Nanobody variants against a bacterial methyltransferase domain-containing protein

Target, a bacterial methyltransferase domain-containing protein: MDRKPEPELMDDEAQALAYAQADFSEAHDRFVALFTECFPGEPGSGVCLDLGCGPADVLVRFARAHPACRLDGVDGAPAMLALAECAVGAAHLQDRVRLIHGYLPGAELPGRDYDAVISNSLLHHLAVPAVLWETAKRYGRPGAALFVMDLLRPDTPARLDELVRRHAADAPSVLQRDFRNSLLAAYRPDEVKAQLEHAGLGSCRVSVISDRHWIAFGRL

Starting nanobody, numbered sequentially: QVQLQESGGGLVQAGGSLRLSCAASGYAISLFLMAWYRQAPGKEREFVAAILRDGDTGYADSVKGRFTISRDNAKNTVYLQMNSLKPEDTAVYYCAAAVRWKHRGSLYWGQGTQVTVSS

This is the structural model for those sequences.
């Protein structure tokens, strides 16, 4: 199936509140565990950059798993950064986590030469996926760990329907539609590999890790 | 739309206490992450305290041990108990409600309540 970008609009506050009750903890725990498997002992006392950090749920989990690490989280949405500030505060991580308001690709980050660059669920929102890869290259030091996780686009409408049934059947119809739209906006592993090759990151690997997620990882 | 109204601000001597209230209407506060922010003259608005939907709380370093956030879901109200107040705590205090929506969110602010701590 061809990629279809997500609709940008949310028309209904009640739909937004239903989405807010969704639990992403399993996928976010998996993200951190897989990073640790791919990059044992990293980033150590280094600095990690999280591109599109959202409400900082992955960022907080990552900070807990890597207690010597300092982290910068970047997101363009003011509401996401407000949620992230609260999460960082509730986790007692203000000493190690800095939150940055910025839209990619235009944001100027205060840091350079990050030891790790991570991203979760940003790529499928990007019509120009090079934005993610070029930002990672710009800010990561040579040899930095790169780790990105996102949804994969299913091959067929029947597969799409099965994934929605499997993972969202008990959710309100608005959340089922949102999940369907996210899967349609996702990139396939072969497309991600091509993006990495075009960015000069052809040594990075892309692996399918579940029925709906892939990871891309390697060295910048 | 959720609407937030702060109250309980005022003038207090250093070392004193105040309790701020944030009454919500429109939606149940149990659906939101609830927070307090403050803004001193000439400074940016800064995080003070938050209570997550699951009840976990977090505080800025500058207020830890002195301030306590709590909520009463039955009254649809969030509180900030402020003890051992210092002149540096002088600010307009804002209640905030945040809800995640996908890679977006909605952020609602109250009107603010002035807290002035005299030396």
């Amino acid at each position: 199936m061809d990629r279809k970008p997500e609709p940008e609009l949310m028309d209904d506050e009640a739909q937004a509140l239903a989405y807010a009750q969704a639990d992403f903890s399993e996928a976010h725990d998996r993200f951190v565990a897989l990073f640790t498997e791919c990059f044992p002992g990293e980033p150590g006392s280094g600095v990690c950059l999280d591109l599109g950090c959202g409400p900082a749920d992955v960022l907080v989990r990552f900070a807990r798993a890597h207690p010597a690490c300092r982290l910068d989280g970047v997101d363009g949405a003011p509401a996401m950064l407000a949620l992230a500030e609260c999460a960082v505060g509730a986790a007692h991580l203000q000493d190690r986590v800095r939150l940055i308001h910025g839209y990619l690709p235009g944001a100027e980050l205060p840091g350079r030469d990050y030891d790790a660059v991570i991203s979760n669920s940003l790529l499928h929102h990007l019509a120009v996926p090079a934005v993610l890869w070029e930002t990672a290259k710009r800010y990561g030091r040579p040899g930095a760990a790169l780790f990105v996780m996102d949804l994969l686009r299913p091959d067929t409408p029947a597969r799409l329907d099965e994934l929605v049934r499997r993972h969202a059947a008990d959710a309100p119809s608005v959340l089922q539609r949102d999940f369907r739209n996210s899967l349609l906006a996702a990139y396939r592993p072969d497309e991600v590999k091509a993006q990495l090759e075009h960015a000069g990151l052809g040594s990075c690997r892309v692996s399918v890790i579940s029925d709906r997620h892939w990871i891309a990882f390697g060295r910048l | 739309q959720v609407q937030l109204q702060e109250s309980g601000g005022g003038l207090v001597q250093a070392g004193g206490s105040l309790r701020l209230s944030c009454a919500a209407s429109g939606y149940a506060i149990s659906l939101f992450l609830m927070a307090w922010y403050r803004q001193a003259p000439g400074k940016e608005r800064e995080f003070v305290a938050a209570i997550l939907r699951d009840g976990d709380t977090g505080y800025a370093d500058s207020v830890k041990g002195r301030f306590t956030i709590s909520r009463d879901n039955a009254k649809n109200t969030v509180y900030l108990q402020m003890n051992s107040l210092k002149p540096e705590d002088t600010a307009v205090y804002y209640c905030a409600a945040a809800v995640r929506w996908k890679h977006r969110g909605s952020l609602y602010w109250g009107q603010g309540t002035q807290v002035t701590v005299s030396s």

All structures and effects on binding were computed predictions, not measurements.

(1) Following A98→F/L107→H, the complex showed greatly impaired predicted binding relative to the starting design. In the binder's CDR3, A98 had rested against target L83, and L107 against A79 and A82 of the same target helix. The variant could not be placed reliably. An aromatic ring at 98 may have crowded the helix, but the two effects were not separated.

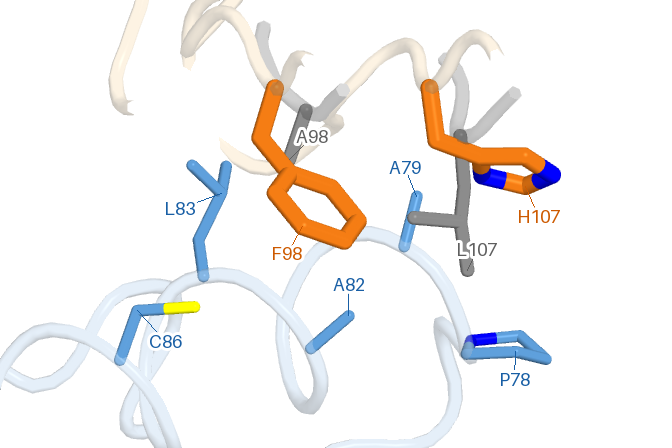
A98→F/L107→H near target A79, A82 and L83, with old side chains in gray, new ones in orange and target residues in blue. In every panel, a dashed line is a polar contact in that particular model; the description keeps to bonds found in a majority of the models.

(2) Here A98→V/H103→M sharply lowered predicted binding. Binder A98 had contacted target L83, while H103, also in CDR3, had packed against and hydrogen-bonded to target H125. No dependable binding geometry emerged. Either the branched valine or the loss of histidine's polar ring could have been responsible.

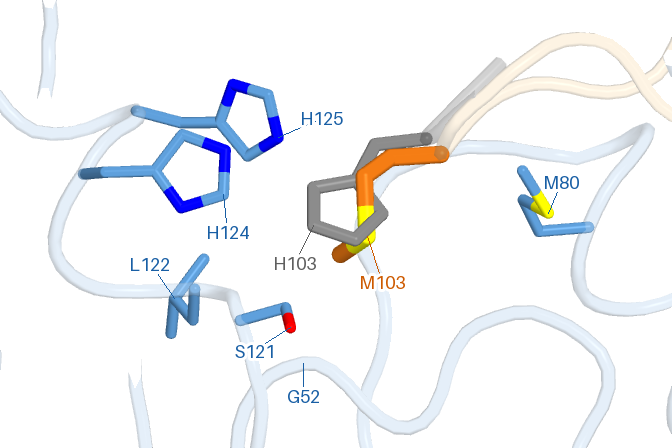
H103→M near target L122, H124 and H125.

(3) For the A50→I/H103→S variant, predicted affinity declined steeply. Binder A50, in CDR2, had lain against target C86, where isoleucine may have been too large, and serine may have been too short to reach target H125. The placement was too uncertain to check either idea, and the starting design remained the current lead.

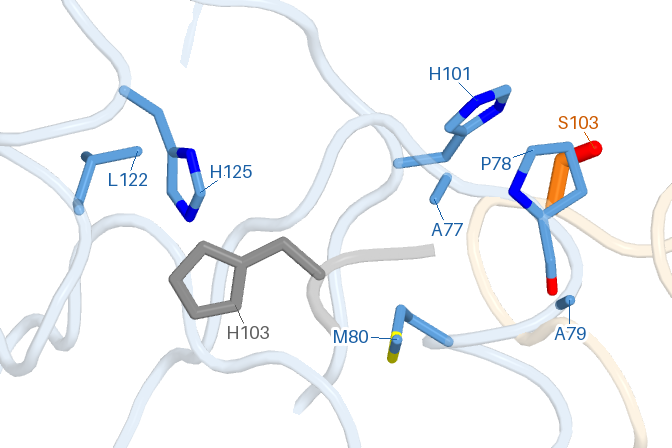
H103→S, overlaid on the earlier design's pose, near target M80, L122 and H125.

(4) It would seem that W101→G/H103→R left predicted affinity higher. Binder W101 had packed against target L9, M10, A16 and Y19, whereas glycine only grazed the surface. R103 kept the contact with target H125 and used its backbone to hydrogen-bond to target D11. Binder R104 gained contact with target A77, although binder K102 lost its salt bridge to target D178. Glycine may have let CDR3 settle differently, and arginine may have suited the acidic surroundings. Both mutations were carried forward.

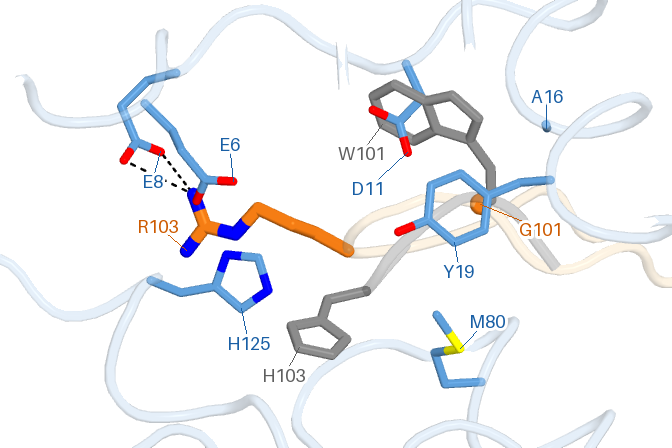
W101→G/H103→R near target D11, A16, Y19 and H125.

(5) Following R100→Y, modelled binding was much weaker than in the current lead. Binder R100 had lain against target Y19, P55 and M80, and the variant had no reliable pose. A rigid ring probably fitted poorly where a flexible chain had been accommodated.

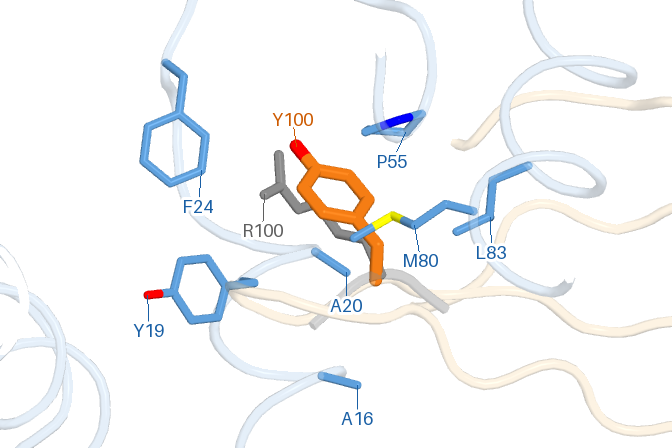
R100→Y near target Y19, P55 and M80.

(6) Here D56→S/R100→A raised predicted binding. Binder A100 retained the contacts with target P55 and M80 but not Y19, suggesting that a methyl group sufficed for this nonpolar patch. In CDR2, residue 56 only brushed target A90 before and after. Each mutation removed a charge, and neither could be credited alone. Both entered the current lead.

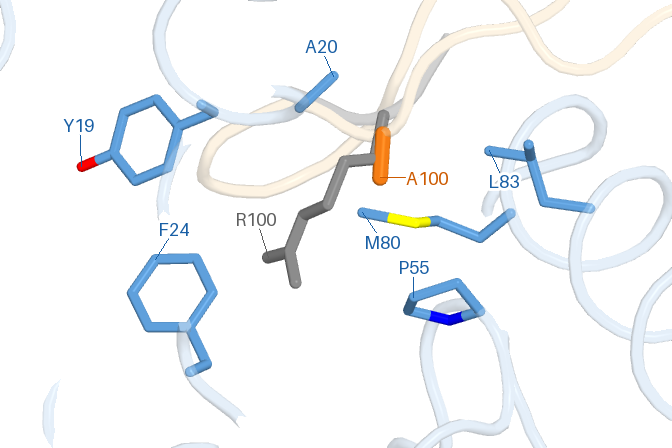
R100→A near target Y19, P55 and M80.

(7) For the G58→F/R104→E variant, computed affinity fell sharply. Binder G58 had skimmed target G89 and A90, while R104 had contacted target M10 and A77 and made a backbone hydrogen bond to target D11. No trustworthy pose was obtained. Glutamate may have been repelled by the acidic target loop, or phenylalanine may have lacked room beside the helix.

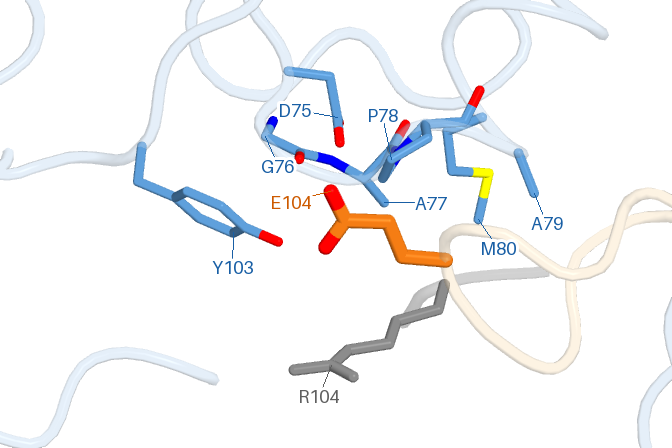
R104→E, overlaid on the earlier design's pose, near target D75, A77 and M80.

(8) It would seem that A100→Y left predicted affinity far lower. Alanine had fitted against target P55 and M80, whereas tyrosine again gave no reliable placement. Its failure as a replacement for both arginine and alanine pointed to the bulk of the ring as the likely problem.

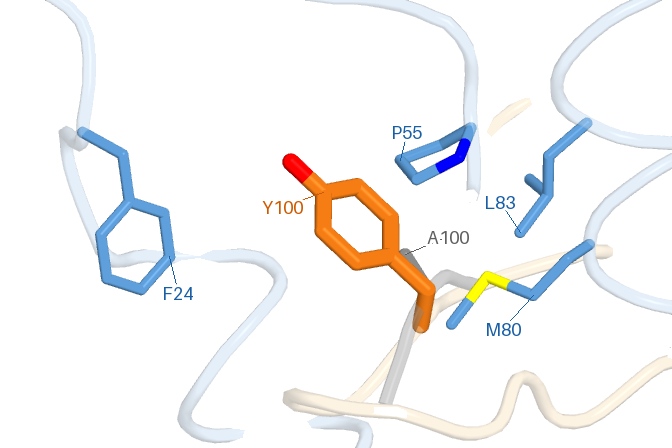
A100→Y near target F24, P55, M80 and L83.

(9) Following G58→I/Y59→T, the complex showed impaired predicted binding. Binder I58 gained packing against target C86 and A90, but T59 lost the backbone hydrogen bond to target Q94. Binder A50 and L52 also lost their contacts with target C86 and A90, respectively, and binder Y37 lost its hydrogen bond to target E85. Despite new CDR3 contacts with target D11 and P78, the pair appeared to disturb the existing fit along the helix.

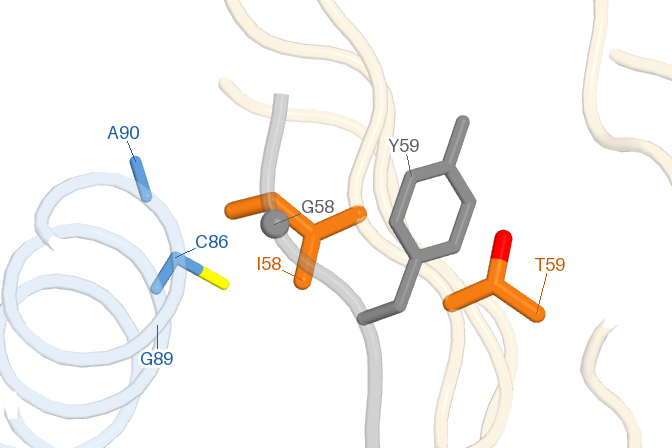
G58→I/Y59→T near target C86, G89 and A90.

(10) Here S106→F raised modelled binding. This CDR3 serine had scarcely reached target A16 and A79, whereas phenylalanine packed against target D11, D12, E13 and A16. The ring probably filled unused space where the target loop meets a helix. Binder L52 gained contact with target C86, and binder R103 hydrogen-bonded to the backbone of target P7. Against this, binder Q1 lost its hydrogen bond to target E13, binder V99 left target A20, and binder D61 approached the like-charged target D95. The mutation was carried forward.

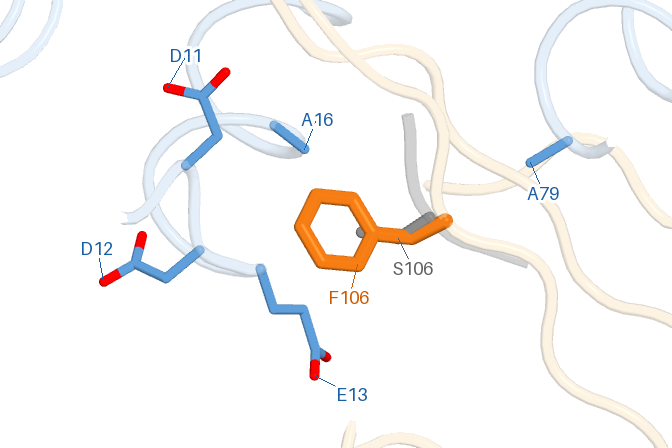
S106→F near target D11, D12, E13 and A16.

(11) For the A98→W/A100→W variant, predicted affinity declined greatly. The tryptophans kept the alanines' contacts and added target A82 and L83, respectively. However, binder Y27, L31 and L33 lost their respective contacts with target E13, L17 and L83. The large rings may have propped CDR1 away from the surface, consistent with the earlier results for aromatics at both positions.

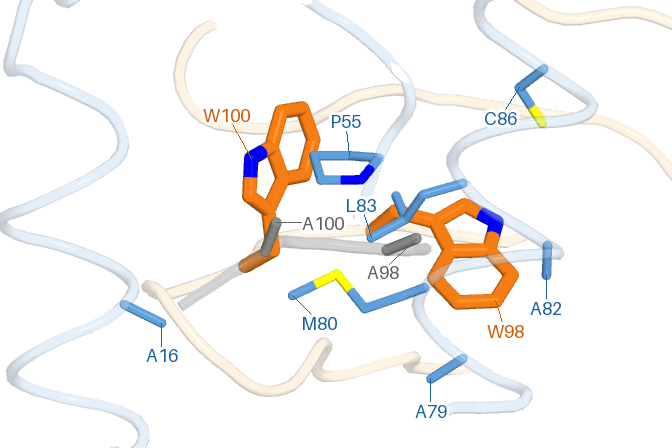
A98→W/A100→W near target P55, M80, A82 and L83.

(12) It would seem that Y27→R/L31→Y left predicted affinity about where it was. In CDR1, R27 replaced packing against target E13 with a salt bridge, and Y31 added contact with target Q21. Both positions still touched target L17, which may have mattered more than the added interactions. The current lead was retained.

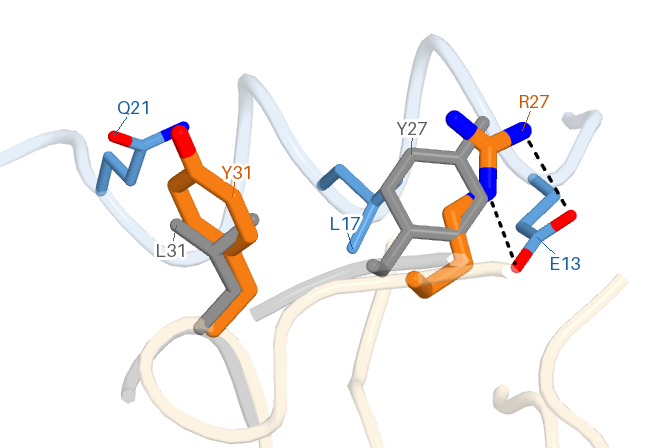
Y27→R/L31→Y near target E13, L17 and Q21.

(13) Following L31→E/Y108→V, computed binding was severely impaired. Binder residue 31 exchanged packing against target L17 for a hydrogen bond to target Q21, and V108 lacked tyrosine's hydrogen bond to target E13. Binder F106 also lost contact with target D12 and A16. New backbone hydrogen bonds from binder Q1 and V2 to target E13, and renewed contact between binder V99 and target A20, apparently did not compensate.

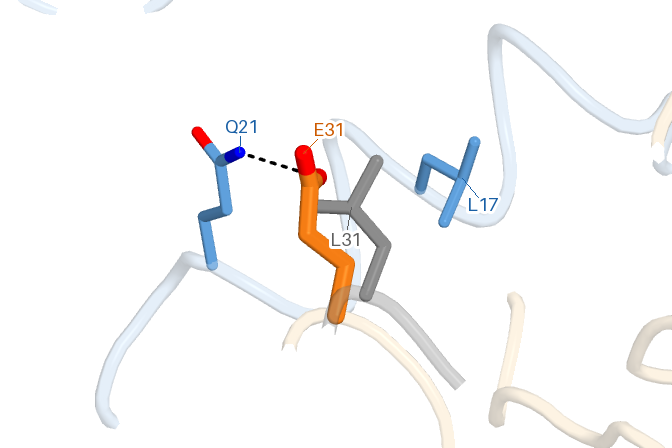
L31→E near target L17 and Q21.

(14) Here R104→V lowered predicted binding. Both side chains packed against target D11, so the contacts alone did not explain the decline. Loss of a positive charge beside the acidic loop was a plausible cause, in keeping with the earlier variant containing glutamate at this position.

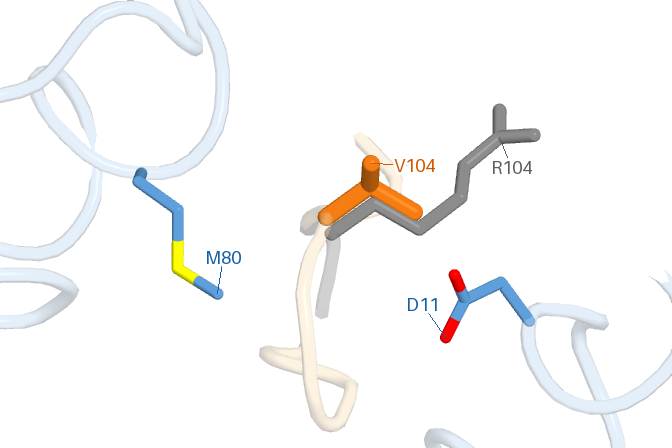
R104→V near target D11 and M80.

(15) For the L52→M/R104→G variant, modelled affinity dropped steeply. Binder M52 kept contact with target C86 but exchanged target A90 for A87. Binder G104 and G105 formed backbone hydrogen bonds to target D11, and other changes also looked favorable, including the separation of binder D61 from target D95. Loss of the arginine's charge or altered packing on the helix may have outweighed them. Neither mutation was kept.

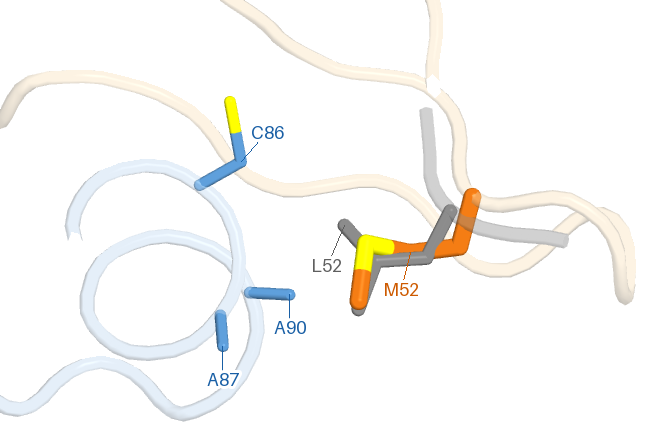
L52→M near target C86, A87 and A90.

The best design was variant 10, which carried D56→S/R100→A/W101→G/H103→R/S106→F. Its interface was modelled with confidence, and its predicted binding was far better than that of the starting design.

Final nanobody: QVQLQESGGGLVQAGGSLRLSCAASGYAISLFLMAWYRQAPGKEREFVAAILRDGSTGYADSVKGRFTISRDNAKNTVYLQMNSLKPEDTAVYYCAAAVAGKRRGFLYWGQGTQVTVSS

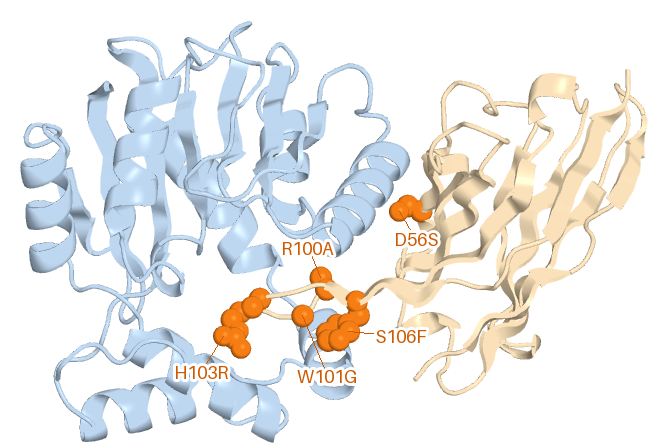
The final complex, with the target in pale blue, the binder in pale orange and side chains that differ from the start as orange spheres.

Overall, the predictions favored small binder side chains against target P55 and the helix bearing M80, L83 and C86: alanine at 50, 98 and 100, with glycine nearby at 58. Binder L33, F47 and L52 supplied hydrophobic packing around them, and Y37 and the backbone of Y59 hydrogen-bonded to target E85 and Q94. Along the target's acidic stretch from E6 to E13, the favored CDR3 had phenylalanine at 106, arginines at 103 and 104, glycine at 101 and a hydrogen-bonding tyrosine at 108. In CDR1, positions 27 and 31 tolerated a paired change that preserved packing against target L17.

The predictions disfavored aromatic residues at binder position 100 and removal of the arginine at 104. Together with the benefit of F106, these were the preferences established by single mutations. Paired mutations gave more tentative reasons to avoid larger side chains at 50, 58 and 98, an acidic residue at 31 and loss of the tyrosine at 108.